The target was antibiotic biosynthesis monooxygenase from Alphaproteobacteria.

Target sequence: MYIAMNRFKVIKGMEAEFEEVWRNRPRNLHEMEGYVSFNLLKGATAEDHTLYSSHTVWQTQENFVAWTKSQQFRDSHKGAGDRKPMFLGHPNFEGFESVEGVG

Starting minibinder: DFFEALWKLLKKYGLEYFLFEAIQIYIYLGRLKDAAKEAREEMEDEEAFEEFKELFKKYLGEEKYNKVFN

Computed backbone of the complex, before any changes:
Amino acid sequence: MYIAMNRFKVIKGMEAEFEEVWRNRPRNLHEMEGYVSFNLLKGATAEDHTLYSSHTVWQTQENFVAWTKSQQFRDSHKGAGDRKPMFLGHPNFEGFESVEGVG
Amino acid sequence: DFFEALWKLLKKYGLEYFLFEAIQIYIYLGRLKDAAKEAREEMEDEEAFEEFKELFKKYLGEEKYNKVFN
């Protein structure tokens, strides 16, 4: 199992705008081999930001890598999204492979 | 660092954070040519792409720059 997360520090007060961008973002993940699930996760609210993460689950790391080579990946990264600043700093990507026998 | 500089460049030219996300994933995976291809295709402004190449060279090094662009 492979989990891909992209973390965002969304400027406080911008949460609804950020969520709407993701609500309208085209995602054809269901067409990809090994896709399991996708969720946008809302985390803790700090003084100046709210933490969010996209959370995508794949059966294997190879499935994730194949997705990065697909037209579906390219289409999902061609956004007409609002260019208004919504973040404190840049987003951060992290990928995790499940440890065998732990979980 | 490269990602901080890239972020500033994209904001300077009003480019989508989805482009940042794609480039970051490609760099994370070591797919440098794909990162450059994505930047070429989405940075229609020639000045923006030239700045991207300069950042690439400055932060990722001349060896990787030559491998990708020469």

All structures and outcomes here were computed predictions, with nothing measured in a lab.

## Step 1: Ile25Met/Arg31Asn

The binder's Ile25 lay against target Phe73 and Phe93, while its Arg31 hydrogen-bonded to target Thr68 and leaned on Lys69. Engineered into the starting design, Ile25Met/Arg31Asn preserved predicted binding, so the start remained the incumbent. Met25 kept both rings and added target Phe64, whereas Asn31 only grazed the surface. Another long hydrophobic side chain apparently suited this aromatic patch.

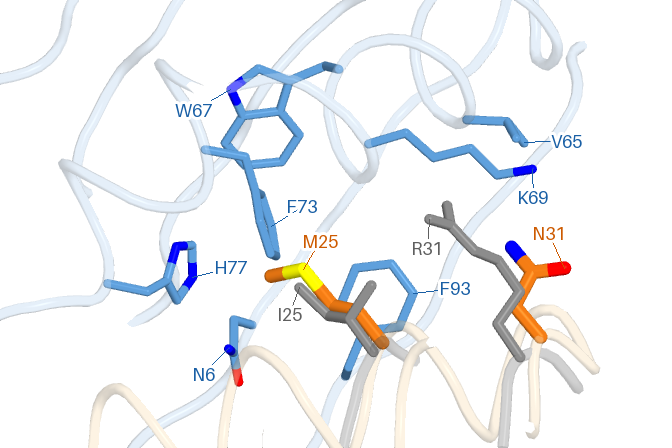
Ile25Met/Arg31Asn near target Lys69, Phe73 and Phe93, with old side chains gray, new ones orange and target residues blue. In every panel, a dashed line is a polar contact in that particular model; the text goes by what most predictions agree on, which may be fewer bonds.

## Step 2: Phe18Ile/Phe20Thr/Ile25Thr

Phe18 touched target Val21, Arg25 and His77, Phe20 covered target His90 and Pro91, and Ile25 met the two target phenylalanines. Modelled affinity worsened sharply. Ile18 sat on target His77 and Ala80, Thr20 kept only Pro91, and Thr25 traded Phe93 for Thr68. Shrinking three hydrophobic side chains together probably buried too little surface.

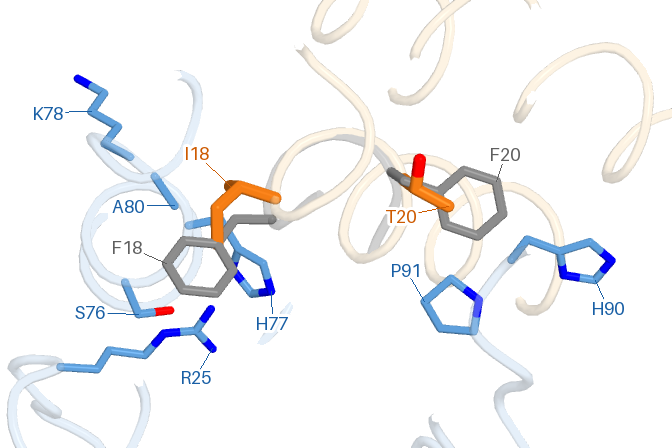
Phe18Ile/Phe20Thr near target His77, Ala80, His90 and Pro91.

## Step 3: Phe3Leu/Arg31Lys/Glu38Ala

Phe3 rested on target His90, Arg31 bonded to target Thr68, and Glu38 formed a salt bridge with target Arg74. The changed binder was predicted to bind no differently, and the incumbent stayed. Leu3 only brushed His90, Lys31 sat near the like-charged target Lys69, and Ala38 made no lasting contact. The original contacts therefore looked dispensable.

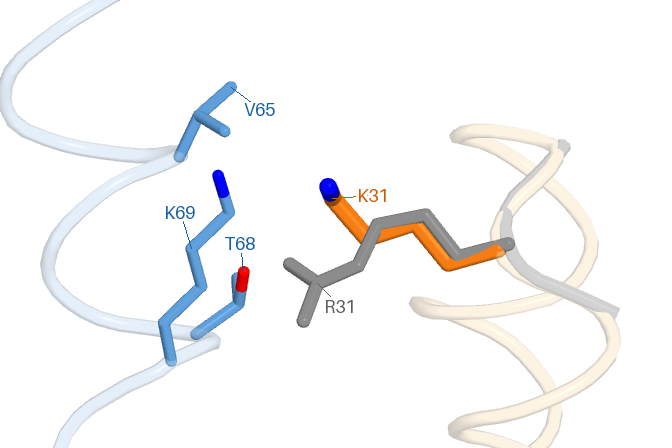
Arg31Lys near target Val65, Thr68 and Lys69.

## Step 4: Glu4Asp/Lys8Glu

Glu4 skimmed target His90, and Lys8 had no stable contact. Introduced together, these changes were a large improvement for predicted binding and gave a new incumbent. Asp4 hydrogen-bonded to His90, while Glu8 stayed off the target. The binder also shifted, bringing its Phe18 onto target Phe73 and Arg74 and its Ile25 onto target Phe64. That repacking may have mattered more than the new bond, though neither change was tested alone.

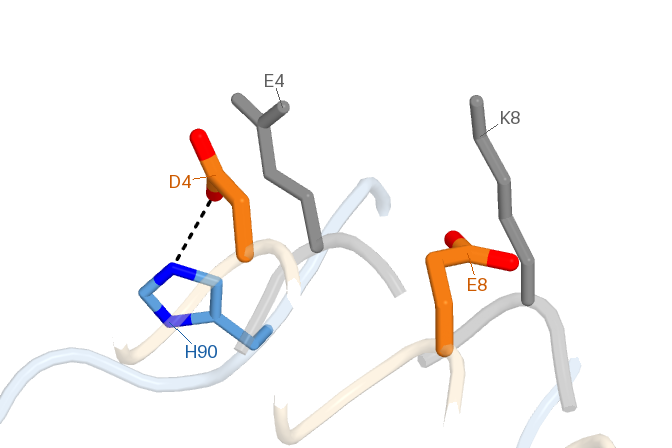
Glu4Asp/Lys8Glu with target His90.

## Step 5: Phe18Tyr/Tyr28Asn/Asp34Tyr

Phe18 now contacted target Phe73, Arg74 and His77. Tyr28 lay along the target strand from Phe93 to Gly95, bonding to the Gly95 backbone, and Asp34 paired with target Lys69. Relative to the incumbent, the trio seemed to disfavor complex formation in the model. Tyr18 added a hydrogen bond to Arg74, but Asn28 kept only Phe93, and Tyr34 touched Lys69 without a charge pair. The lost strand coverage and salt bridge plausibly outweighed the gain.

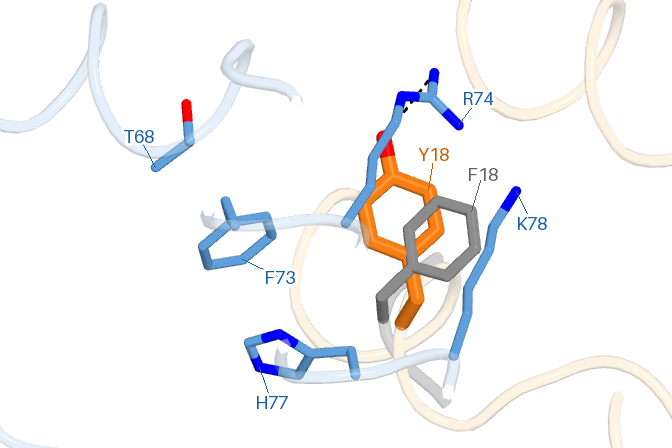
Phe18Tyr near target Phe73, Arg74 and His77.

## Step 6: Glu21His/Glu42Phe

Glu21 hydrogen-bonded to target Asn6 and His77, and Glu42 formed a salt bridge with target Arg74. The pair greatly loosened predicted binding. His21 kept both hydrogen bonds, but Phe42 hardly reached Arg74, and the binder's Phe18 came off target Phe73 and Arg74. Removing two negative charges near a basic part of the target may have been the cost.

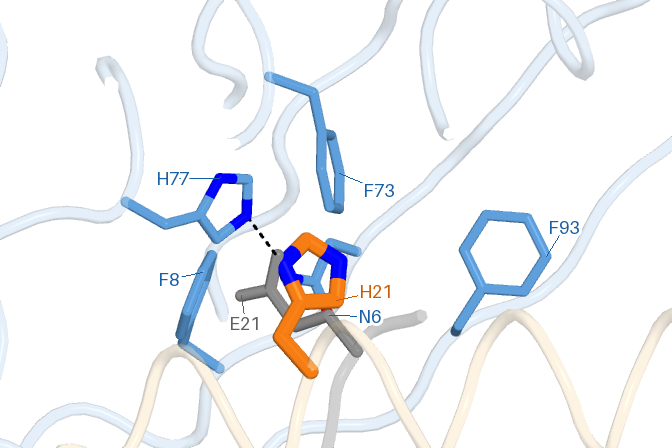
Glu21His near target Asn6, Phe73 and His77.

## Step 7: Phe18Tyr/Leu29Phe/Asp34Met

Phe18 sat on target Phe73, Arg74 and His77, Leu29 touched target Gln61, and Asp34 paired with target Lys69. Computed affinity worsened. In a shifted pose, Tyr18 met target Arg25 and His77, Phe29 spread over target Gln61, Phe64, Val65 and Phe93, and Met34 lost the salt bridge. The binder's Tyr26 also lost its bond to target Thr68. The larger residue at 29 may have gained contacts by displacing its neighbors.

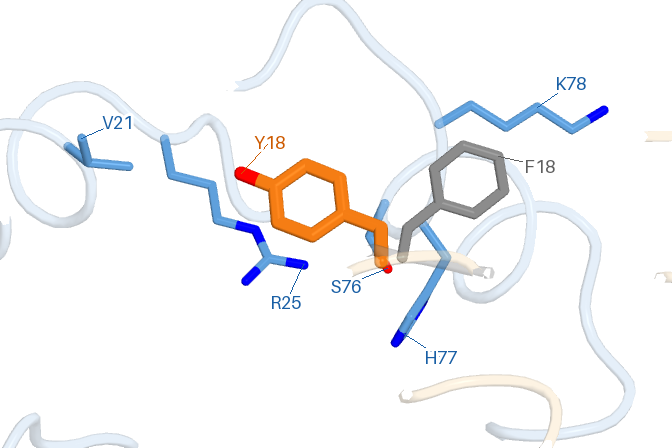
Phe18Tyr near target Arg25 and His77, with the old binder laid onto the new pose.

## Step 8: Phe3Tyr/Ile25Thr/Tyr28Trp

Phe3 touched target His90, Ile25 nestled among target Phe64, Thr68 and Phe93, and Tyr28 followed the target strand. This combination was predicted to bind far worse. The pose moved, and although Tyr3 kept His90, Thr25 reached only target Phe73 and Trp28 only Phe93. Threonine was probably too small and polar for the aromatic patch, and tryptophan may have fitted the strand poorly.

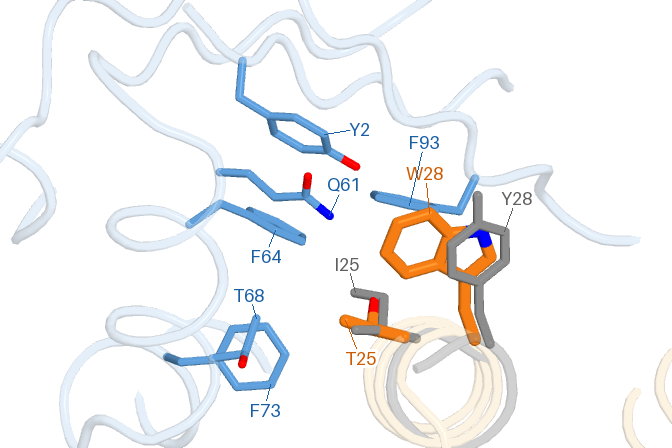
Tyr28Trp/Ile25Thr near target Phe64, Phe73 and Phe93, with the old binder laid onto the new pose.

## Step 9: Tyr17Val/Phe18His/Leu29Ile

Tyr17 made glancing contacts around target Ala80 and Phe87, Phe18 covered target Phe73, Arg74 and His77, and Leu29 met target Gln61. The changes were a large setback for modelled binding. Val17 settled on Phe87, and Ile29 made only faint contacts. His18 hydrogen-bonded to target Arg25 and His77 but left Phe73 and Arg74, while the binder's Glu21 lost His77. Polar bonds at 18 were likely a poor trade for hydrophobic packing.

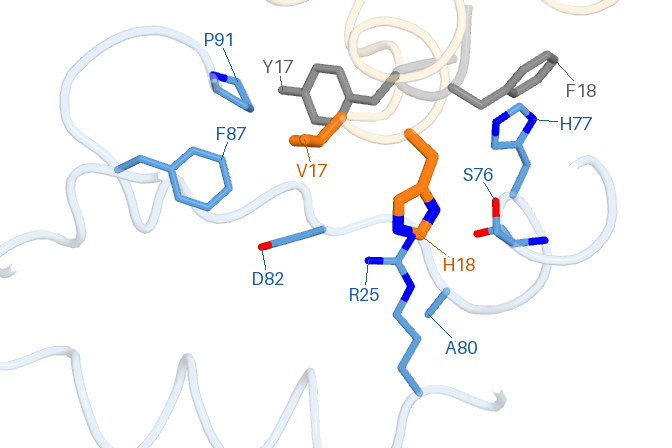
Phe18His/Tyr17Val near target Arg25, His77 and Phe87.

## Step 10: Phe3Leu/Ile25Val/Leu29Ile

Phe3 lay on target His90, Ile25 on target Phe64, Thr68 and Phe93, and Leu29 on target Gln61. These substitutions appeared to disfavor the predicted complex. Leu3 kept His90, Val25 touched target Phe64, Phe73 and Phe93, and Ile29 moved to Thr68. As the pose shifted, the binder's Phe18 left Phe73 and its Glu21 lost the bond to target His77. The shorter valine may have changed how the helix seated.

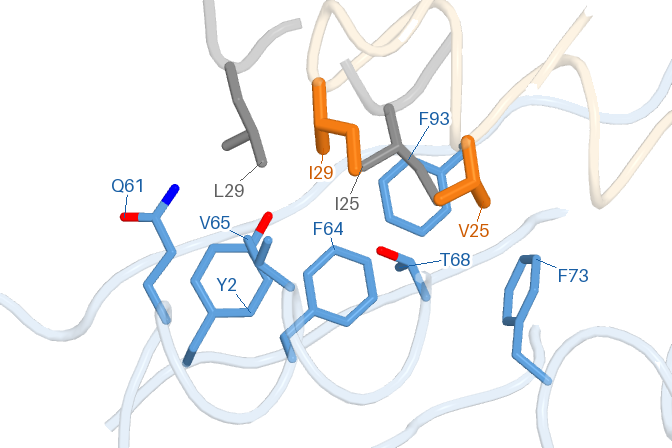
Ile25Val/Leu29Ile near target Phe64, Thr68, Phe73 and Phe93.

## Step 11: Glu21Asp/Gln24Arg/Arg31Glu

Glu21 bonded to target Asn6 and His77, Gln24 bonded to the backbone of target Pro91 and Phe93, and Arg31 touched target Val65 near Lys69. Engineered into the incumbent, the set loosened predicted binding considerably. The binder shifted, and Glu31 gained a salt bridge with Lys69, but Asp21 lost His77 and Arg24 lost the Phe93 backbone bond. Glutamate's reach and glutamine's amide, which can both donate and accept hydrogen bonds, probably counted for more than a peripheral charge pair.

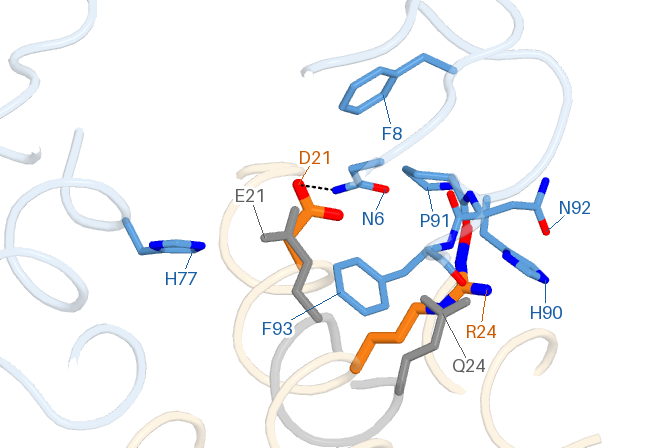
Gln24Arg/Glu21Asp near target Asn6, His77, Pro91 and Phe93.

## Step 12: Glu16Pro/Tyr17Glu/Ala22Lys

Glu16 had no persistent contact, Tyr17 brushed target Phe87 and a few other residues, and Ala22 grazed target Phe73. Predicted affinity improved, and this became the incumbent. Pro16 and Glu17 contributed little direct contact. Lys22 lay across Phe73 and hydrogen-bonded to the backbone of target Thr68, despite the nearby positive charge of target Arg74. Lysine's reach may have helped, as may a proline stiffening the loop before the helix.

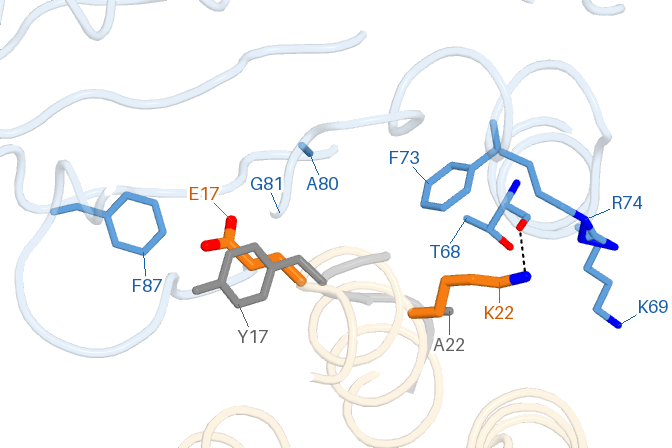
Tyr17Glu/Ala22Lys near target Thr68, Phe73, Arg74 and Phe87.

## Step 13: Leu29Tyr/Arg31Leu

Leu29 lightly touched target Tyr2, Gln61, Phe64 and Val65, and Arg31 rested on Val65. The resulting binder was expected to bind much worse. Tyr29 hydrogen-bonded to Tyr2 and pressed against target Gln61 and Phe93, while Leu31 scarcely met Val65 and the binder's Tyr28 lost its packing on target Gly95. A ring at 29 may again have crowded its neighbors, though the contacts did not explain so large a drop.

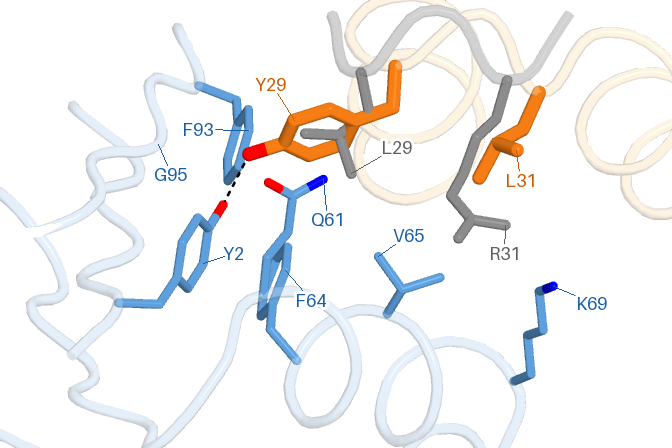
Leu29Tyr/Arg31Leu near target Tyr2, Gln61, Val65 and Phe93.

## Step 14: Asp4Phe/Tyr28Phe/Leu29Ile

Asp4 bonded to target His90, Tyr28 covered the target strand and bonded to Gly95, and Leu29 sat loosely near target Gln61. In the model, these changes left complex formation about the same, and the incumbent stayed. Phe4 and Ile29 made only light contacts, while Phe28 still covered target Phe93, Glu94 and Gly95. Both hydrogen bonds were gone, suggesting that neither was essential and that the ring did the work at 28.

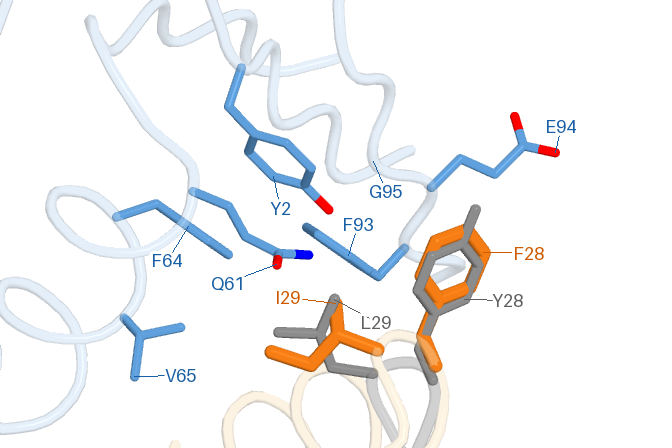
Tyr28Phe/Leu29Ile near target Gln61, Phe93, Glu94 and Gly95.

## Step 15: Phe18Met/Lys57Ile/Val68Ala

Phe18 touched target Phe73 and His77, while the binder's Lys57 and Val68 had no stable target contact. The changes tightened predicted binding and were carried forward. Met18 kept both partners and added target Arg74, and the binder's Leu29 settled onto target Gln61 and Phe64. Flexible, nonpolar methionine plausibly fitted better than a ring. Ile57 and Ala68 stayed off the target, but could have acted through the fold.

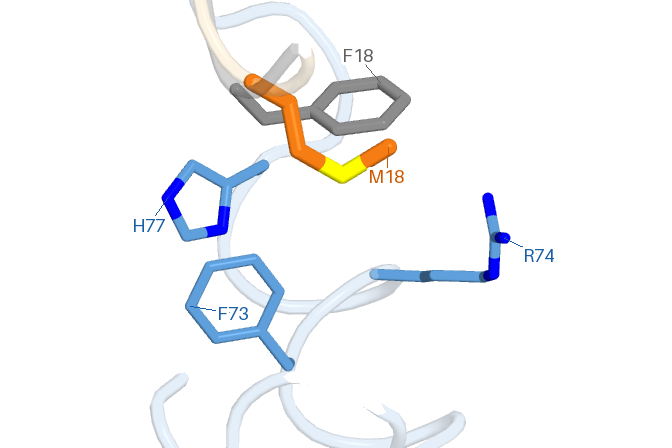
Phe18Met near target Phe73, Arg74 and His77.

## Step 16: Glu21Val/Ile25Gln/Asp34Asn

Glu21 bonded to target His77, Ile25 sat among target Phe64, Thr68 and Phe93, and Asp34 paired with target Lys69. Computed affinity fell steeply. The model could not place the binder reliably, so no new contacts could be read. Removing two acids while putting a polar amide into the aromatic patch was the likely cause.

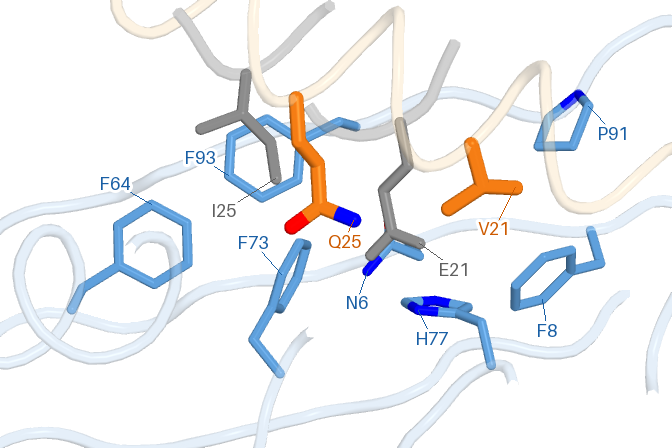
Ile25Gln/Glu21Val with target Asn6, Phe64, His77 and Phe93.

## The final design

The best design came from step 15 and carried Glu4Asp/Lys8Glu/Glu16Pro/Tyr17Glu/Phe18Met/Ala22Lys/Lys57Ile/Val68Ala. It had a confidently modelled interface and was predicted to bind far better than the start.

Final sequence: DFFDALWELLKKYGLPEMLFEKIQIYIYLGRLKDAAKEAREEMEDEEAFEEFKELFIKYLGEEKYNKAFN

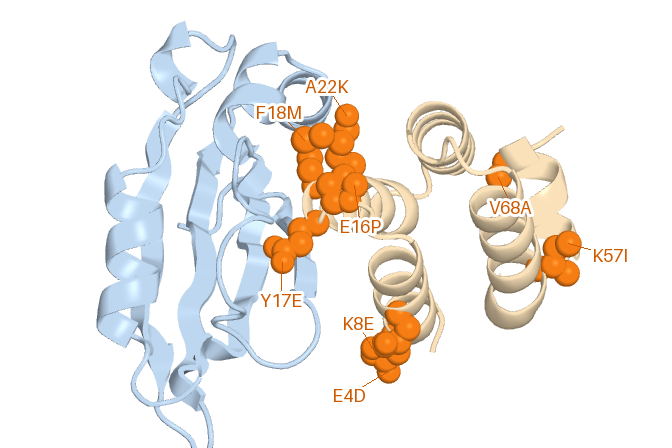
The whole final complex, with the target pale blue, the binder pale orange and side chains differing from the start as orange spheres.

Since changes always came in groups, preferences at single positions remained inferences. The predictions favored an interface carried by the binder's second helix, with Ile or Met at 25 against target Phe64 and Phe93, and Met or Phe at 18 against target Phe73 and His77. They also favored Glu21 reaching target His77, Gln24 bonding to the target backbone, Tyr or Phe at 28 along the strand, and Leu or Ile at 29.

Around that core, the best design had Lys22 and Tyr26 bonding to target Thr68, and Trp7 and Phe20 covering target His90 and Pro91, although Trp7 and Tyr26 were never varied. Its Asp34 and Glu42 paired with target Lys69 and Arg74, and every design replacing either acid fared worse. Binder positions 3, 4, 31 and 38 tolerated some substitutions.

The predictions argued against small or polar residues at 25, Tyr, His or Ile at 18, rings at 29, and giving up Glu21 or Gln24 while adding contacts at the edge.